The target was an Smr domain-containing protein from Chloroflexota.

Target sequence: MLIESELDLHRLTVDEAIEELELYLYEAFKRRLSLVRINHGKGTGALRQAVHRELRRNSMVKSFRPGGYGEGGVGVTIVEISDK

Starting antibody Fv, numbered sequentially along each chain: VH: DVQLQESGPSLVKPSQTLSLTCSVTGDSVTRFWWSWIRKFPGNRLEYMGYVRSDGSAYYNPSLKSRISITRDTSKNQYYLDLNSVTTEDTATYYCANYLGRYWGQGTLVTVSA VL: DIVLTQSPATLSVTPGNSVSLSCRASQSVDFFLHWYQQKSHESPRLLIKYASTLESGIPSRFSGSGSGTDFTLSINSVETEDFGMYFCQQNYEDPPTFGGGTKLEIK

Here is the predicted structure of the unmutated complex.
Amino acid sequence: MLIESELDLHRLTVDEAIEELELYLYEAFKRRLSLVRINHGKGTGALRQAVHRELRRNSMVKSFRPGGYGEGGVGVTIVEISDK
Amino acid sequence: DVQLQESGPSLVKPSQTLSLTCSVTGDSVTRFWWSWIRKFPGNRLEYMGYVRSDGSAYYNPSLKSRISITRDTSKNQYYLDLNSVTTEDTATYYCANYLGRYWGQGTLVTVSA
Amino acid sequence: DIVLTQSPATLSVTPGNSVSLSCRASQSVDFFLHWYQQKSHESPRLLIKYASTLESGIPSRFSGSGSGTDFTLSINSVETEDFGMYFCQQNYEDPPTFGGGTKLEIK
């Protein structure tokens, strides 16, 4: 196993988190993962908003949604990775 | 925020090992992937290799038997070692993160007797 | 290794005019094609990532297009600070490789 299906970004600065997120999505796409979890935490919402901005513009992302019951709630974003 | 700086000798003799250091400030060397890239006279760029956040490394097959990329987390540095150099290894050497957002200033290394 | 062929090797332009730079890959790199600028005495600067995504802080006169094997960097209304070398780079498969570069110079 070369990559985890969850990435933990909580307690990172926004710039640190976005760089790490880009690398993670790149590798998840190359490894053909279909669904991954991004833990950004609740905090002030600044990190969540930055993560969502990156996910909207990232070509390796098909779709994303907030975590639901049993998925970590609003501190987690569920990401569907693109096929192509 | 993140800054990279290469350091090491500017002159190396043929058959010796070229050893360079990249000092990282503004973030941990364990957080991202980190690369060594060189630019030859004539503006040709070569991707030499990189080290991942988990410490595993990839080396360009053209250099595989001669190259090593390592890091020291306590010093927040990563390193290039290139063995058995020849004059054809004369180049400007850059450290950079894998995604290419942060670059050092580059250091010219001349291989000459 | 994936070979990236950039054309033209040198492009002379009068400031204010627009230009396009070509990068062709020896096999598909999907959208994993990036563009860098390198001015004299400076390190490379990332302009465009993933074929068409503008890097933060880069002027909007730069744009990228293409996918697969044919890619274009466009500079709308070239400014004097834009002169220098431009390189494409792929990280679709290891080793990552660079194109041979296009020199943009004043006409």

All structures and changes in binding were computational predictions, and none was confirmed by measurement.

The predicted binding outcome for light Asp30→Ser, compared with the starting antibody, was a gain. The CDR-L1 aspartate had only grazed target Phe29 and Lys84, and serine made no lasting contact, so the contacts offered little explanation. This variant became the working design.

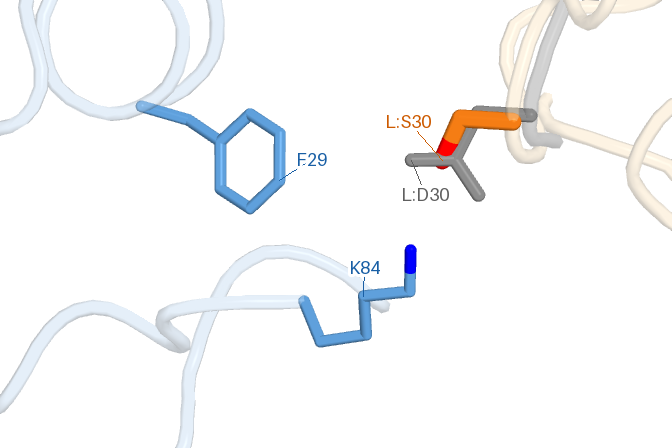
Light Asp30→Ser with target Phe29 and Lys84, showing the old side chain in gray, the new one in orange and target residues in blue. Dashes in these pictures mark polar contacts in a single prediction; some don't hold up in repeat predictions, and the text doesn't count them.

With heavy Arg101→Tyr + light Tyr92→Asp, affinity was predicted to hold steady. In CDR-H3, arginine's salt bridges to target Glu19 and Glu22 gave way to tyrosine packing against and hydrogen bonding to Glu22. In CDR-L3, aspartate kept the backbone hydrogen bond to target Lys30 and added a salt bridge to it. The changes may have offset each other, and neither was kept.

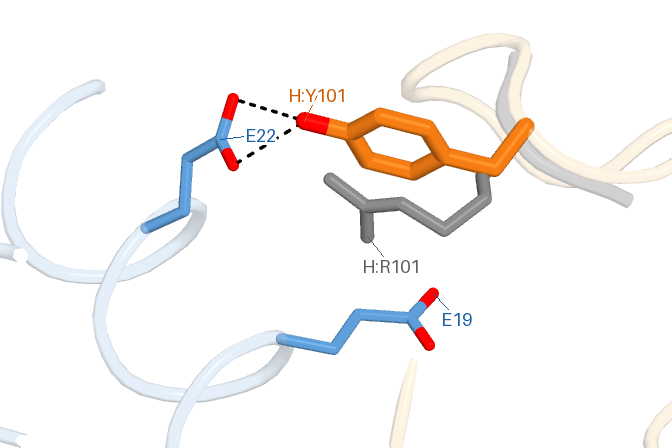
Heavy Arg101→Tyr with target Glu19 and Glu22.

Binding with heavy Leu99→Tyr + light Phe32→Leu was predicted to worsen sharply. The CDR-H3 leucine had rested on target Glu22 and Leu23, and the CDR-L1 phenylalanine on target Tyr26, Phe29, Lys30 and Met60. The variant could not be placed reliably on the target, leaving no new contacts to interpret. Both mutations were dropped.

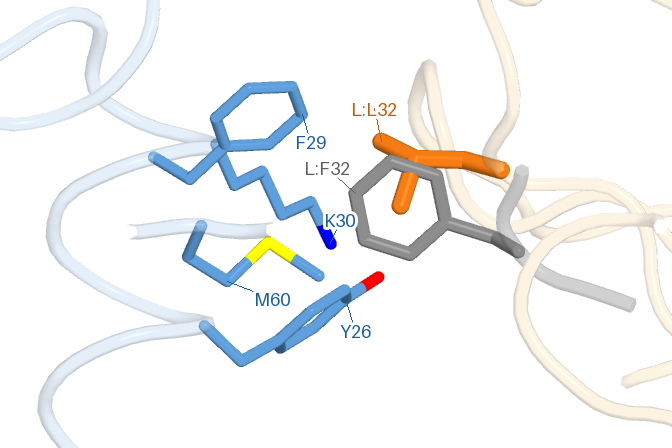
Light Phe32→Leu with target Tyr26, Phe29, Lys30 and Met60.

For light Tyr50→Trp + light Tyr92→Phe, the computed outcome against the working design was a wash. The larger CDR-L2 ring still touched target Met60, reached Tyr26 and hydrogen bonded to Glu22, but light Leu54 lost its backbone bond to target Arg57. Phenylalanine preserved the bond to target Lys30, as expected of a backbone interaction. The working design stayed as it was.

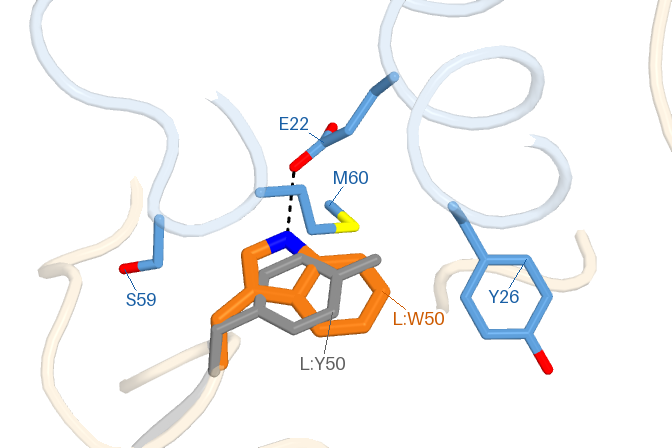
Light Tyr50→Trp with target Glu22, Tyr26, Ser59 and Met60.

When the binder carried heavy Val29→Ile + heavy Tyr98→Phe, its predicted affinity rose. Heavy position 29, in CDR-H1, made no sustained target contact either way. In CDR-H3, phenylalanine gave up a hydrogen bond to target Tyr26 but still packed against it, suggesting that the hydroxyl was dispensable. Heavy Tyr102 also replaced heavy Asn97 as a hydrogen-bond partner of target Glu19. Both mutations were carried forward, with the credit unresolved.

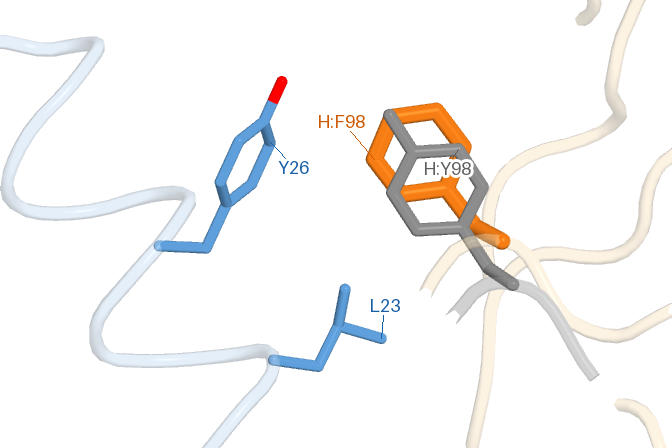
Heavy Tyr98→Phe with target Leu23 and Tyr26.

Modelled binding with heavy Phe32→Leu improved. The CDR-H1 ring had lain across target Glu19, Glu20 and Leu23, whereas leucine settled against Glu19. Reduced contact did not itself explain a gain, though a smaller, flexible side chain may have fitted this acidic helix more comfortably. Leucine joined the working design.

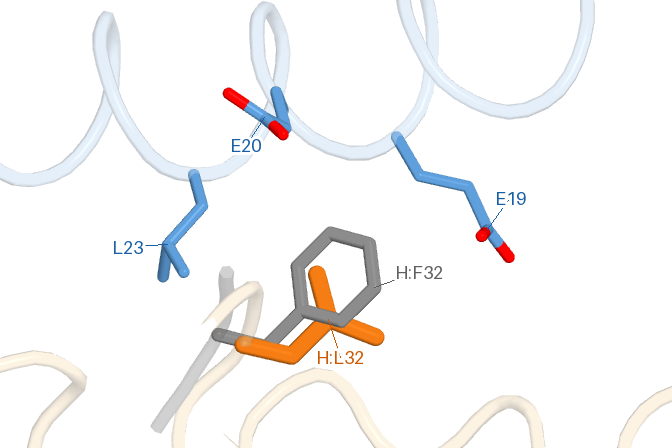
Heavy Phe32→Leu with target Glu19, Glu20 and Leu23.

The predicted result of light Phe32→Tyr was a loss. Tyrosine met target Tyr26, Phe29 and Met60 just as phenylalanine had, but neighboring light Phe31 lost contact with target Phe29. The hydroxyl found no hydrogen-bond partner on the target and may have been costly to accommodate in this hydrophobic patch. It was not retained.

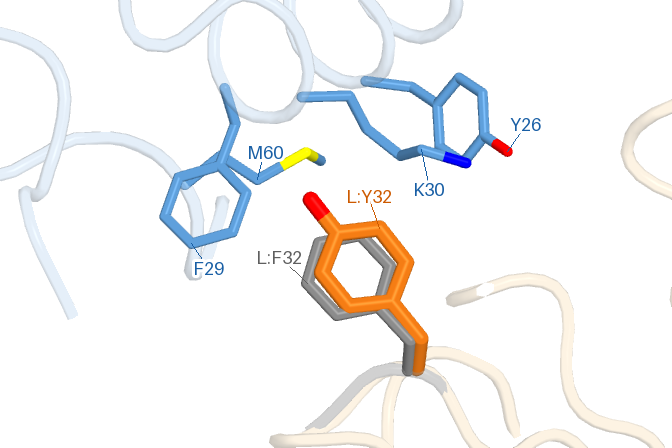
Light Phe32→Tyr with target Tyr26, Phe29, Lys30 and Met60.

With heavy Trp33→Tyr in place, affinity was expected to stay about level. Tryptophan, in CDR-H1, had covered target Leu23, Tyr26 and Glu27. Tyrosine lost Tyr26 but kept the others and hydrogen bonded to Glu27, apparently an even trade. Tryptophan remained.

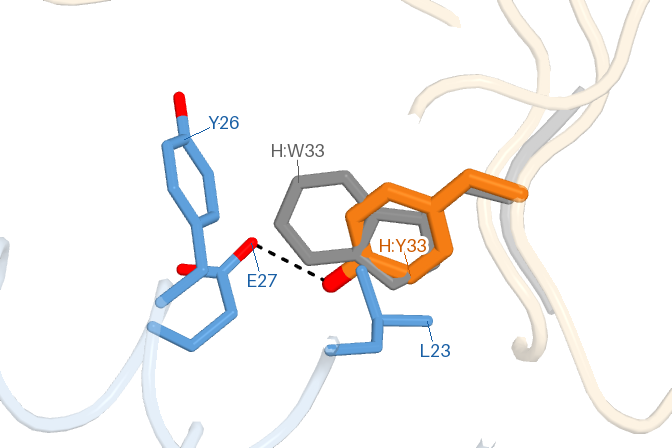
Heavy Trp33→Tyr with target Leu23, Tyr26 and Glu27.

Computed binding with heavy Leu99→Trp fell steeply. Tryptophan retained leucine's contacts with target Glu22 and Leu23 and even added Tyr26. Together with the earlier variant carrying tyrosine here, this suggested a space too tight for a large ring. Leucine stayed.

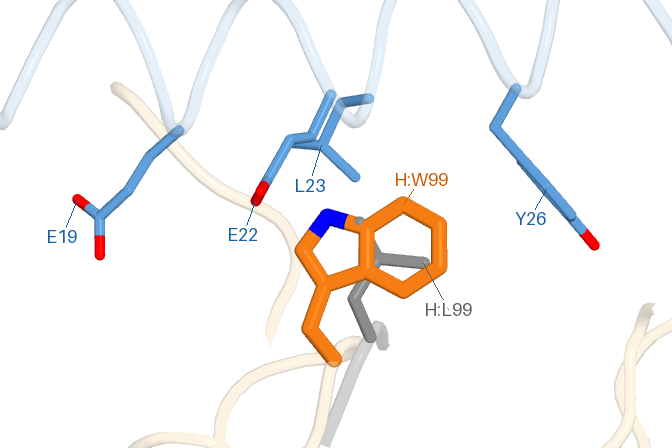
Heavy Leu99→Trp with target Glu19, Glu22, Leu23 and Tyr26.

Heavy Asp27→Gly + light Phe32→Ile gave a predicted gain over the working design. The CDR-H1 aspartate had sat near target Glu16 and Glu19, so glycine plausibly relieved repulsion between like charges. Isoleucine kept contact with target Phe29 while releasing Tyr26 and Met60, and light Phe31 now reached target Lys84. Neither mutation was tested alone, and both were adopted.

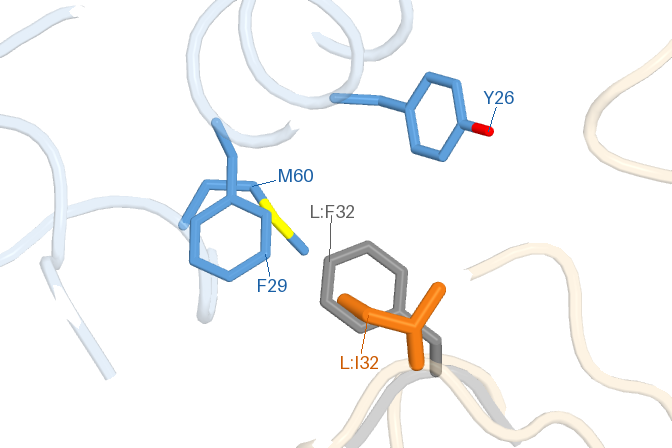
Light Phe32→Ile with target Tyr26, Phe29 and Met60.

On adding heavy Arg101→Leu + light Ile32→Val, modelled affinity hardly moved. Leucine abandoned the salt bridges to target Glu19 and Glu22, while valine still touched target Phe29. Light Tyr50 picked up target Ser59, and light Tyr92 reached Phe29. Either this packing compensated or the salt bridges contributed little, as can happen when water competes for exposed charges. The pair was set aside.

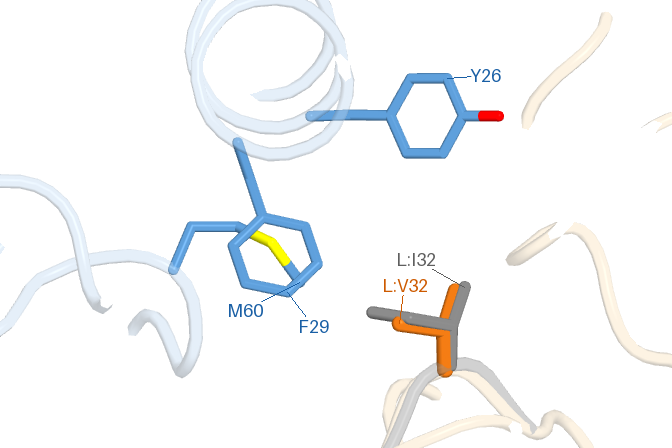
Light Ile32→Val with target Tyr26, Phe29 and Met60.

Binding with heavy Phe98→Ile + light Ser30→Asp was predicted to weaken. Isoleucine lost the ring's packing on target Tyr26 and merely brushed Leu23. The restored aspartate, previously less favorable than serine, lay at the fringe near target Phe29, Asp83 and Lys84. Backbone bonds to target Arg57 and Lys30 disappeared, although light Asp94 gained a salt bridge to Lys30. Either mutation could have contributed, and both were discarded.

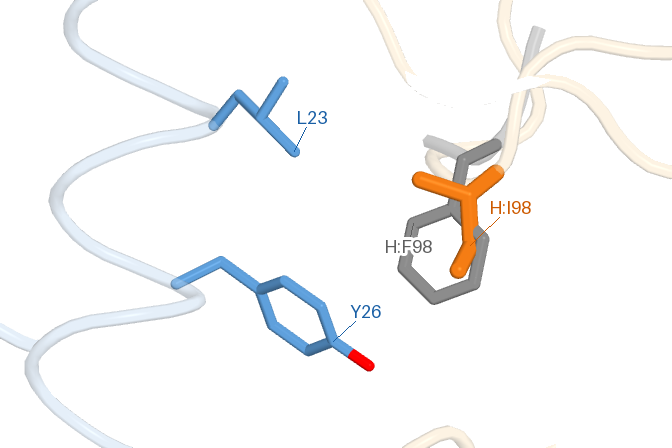
Heavy Phe98→Ile with target Leu23 and Tyr26.

The computed outcome for heavy Arg31→Val + light Phe31→Glu was a large loss. In CDR-H1, arginine had packed against target Glu16 and Glu20 and formed a salt bridge with Glu20, whereas valine scarcely reached the surface. In CDR-L1, glutamate hydrogen bonded to target Ser59 and paired with Lys84, but surrendered the ring's packing on Phe29, Ser59, Met60 and Lys84. The new polar bonds apparently could not replace what was lost, and the working design was unchanged.

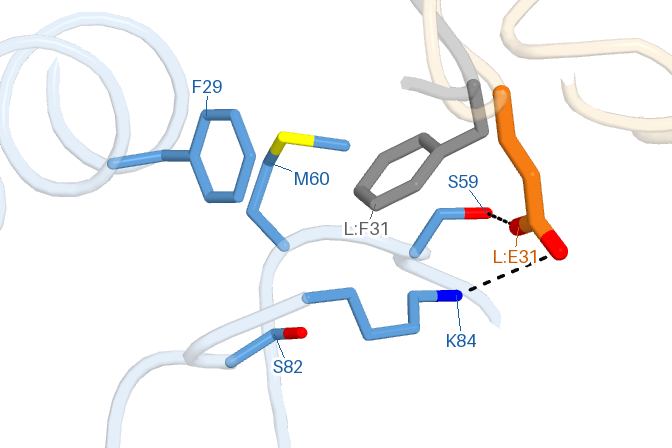
Light Phe31→Glu with target Phe29, Ser59, Met60, Ser82 and Lys84.

With heavy Asp54→Ala, predicted affinity stayed much the same. The CDR-H2 contact with target Met1 vanished, while light Ser30 gained a hydrogen bond to the backbone of target Lys84. The contact at the target's N-terminus seemed to matter little, and alanine was not taken up.

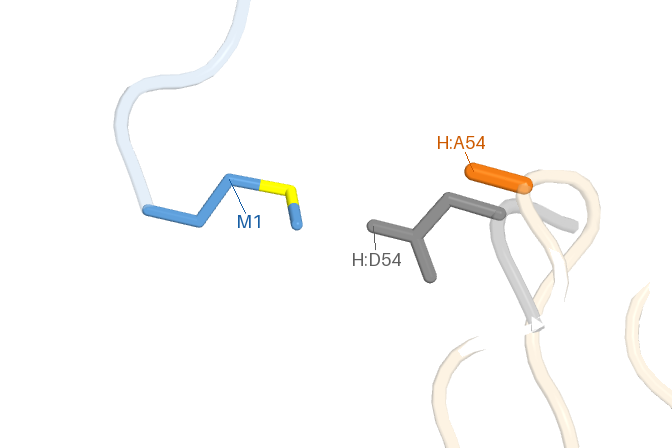
Heavy Asp54→Ala with target Met1.

Modelled binding with heavy Arg31→Ser held. Serine replaced the salt bridge to target Glu20 with a hydrogen bond, and heavy Leu32 also came against Glu20. Positive charge thus seemed unnecessary here. That cast suspicion on light Phe31→Glu in the earlier large loss, although valine, unable to make serine's bond, was not cleared. Arginine was kept.

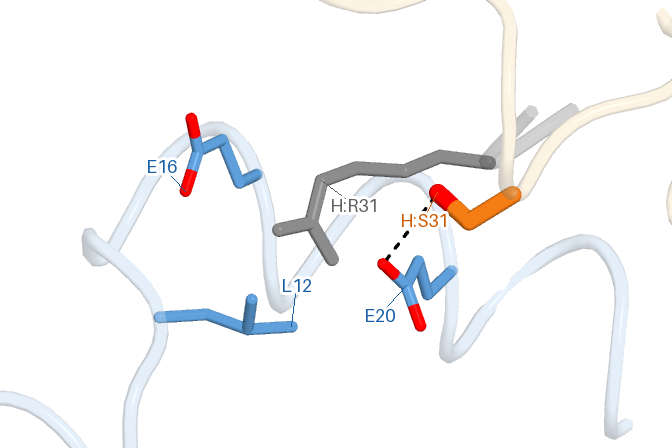
Heavy Arg31→Ser with target Leu12, Glu16 and Glu20.

For heavy Trp33→Val + light Thr53→Trp, the prediction was a loss. Valine touched only target Leu23, giving up Tyr26 and Glu27. The new CDR-L2 tryptophan, replacing a threonine that had skimmed target Arg57 and Ser59, packed against Asn58 and Ser59 and hydrogen bonded to Ser59, but light Leu54 lost its bond to Arg57. Added contact at the edge perhaps failed to repay lost coverage of the helix. Neither mutation was kept.

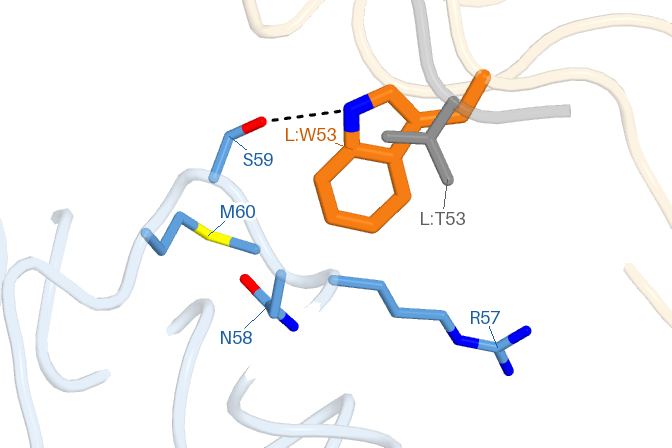
Light Thr53→Trp with target Arg57, Asn58, Ser59 and Met60.

The best design therefore carried heavy Asp27→Gly + Val29→Ile + Phe32→Leu + Tyr98→Phe and light Asp30→Ser + Phe32→Ile. It was predicted to bind far better than the starting antibody, with a confidently modelled interface.

Final sequence: VH: DVQLQESGPSLVKPSQTLSLTCSVTGGSITRLWWSWIRKFPGNRLEYMGYVRSDGSAYYNPSLKSRISITRDTSKNQYYLDLNSVTTEDTATYYCANFLGRYWGQGTLVTVSA VL: DIVLTQSPATLSVTPGNSVSLSCRASQSVSFILHWYQQKSHESPRLLIKYASTLESGIPSRFSGSGSGTDFTLSINSVETEDFGMYFCQQNYEDPPTFGGGTKLEIK

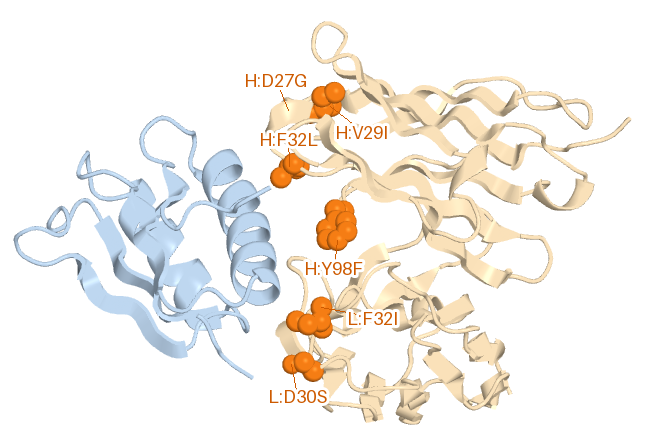
The final complex, with the target in pale blue, the binder in pale orange and side chains that differ from the start as orange spheres.

Overall, the predictions favored well-fitted hydrophobic packing along the target helix bearing Leu23 and Tyr26, continuing onto Phe29 and Met60. That meant tryptophan or tyrosine at heavy 33, phenylalanine at heavy 98, leucine at heavy 32 and 99, and probably an aromatic ring at light 31 beside a compact hydrophobic residue at light 32.

Around the target's glutamates, the models accepted arginine or serine at heavy 31 and appeared to prefer no negative charge at heavy 27. Heavy Arg101 and light Lys49 supplied salt bridges, though the arginine seemed replaceable, and light 54, 91 and 92 contributed backbone hydrogen bonds. The predictions argued against large rings at heavy 99, tyrosine at light 32 and aspartate at light 30. Less certainly, because those mutations came in pairs, they disfavored glutamate at light 31 and the loss of the rings at heavy 33 and 98.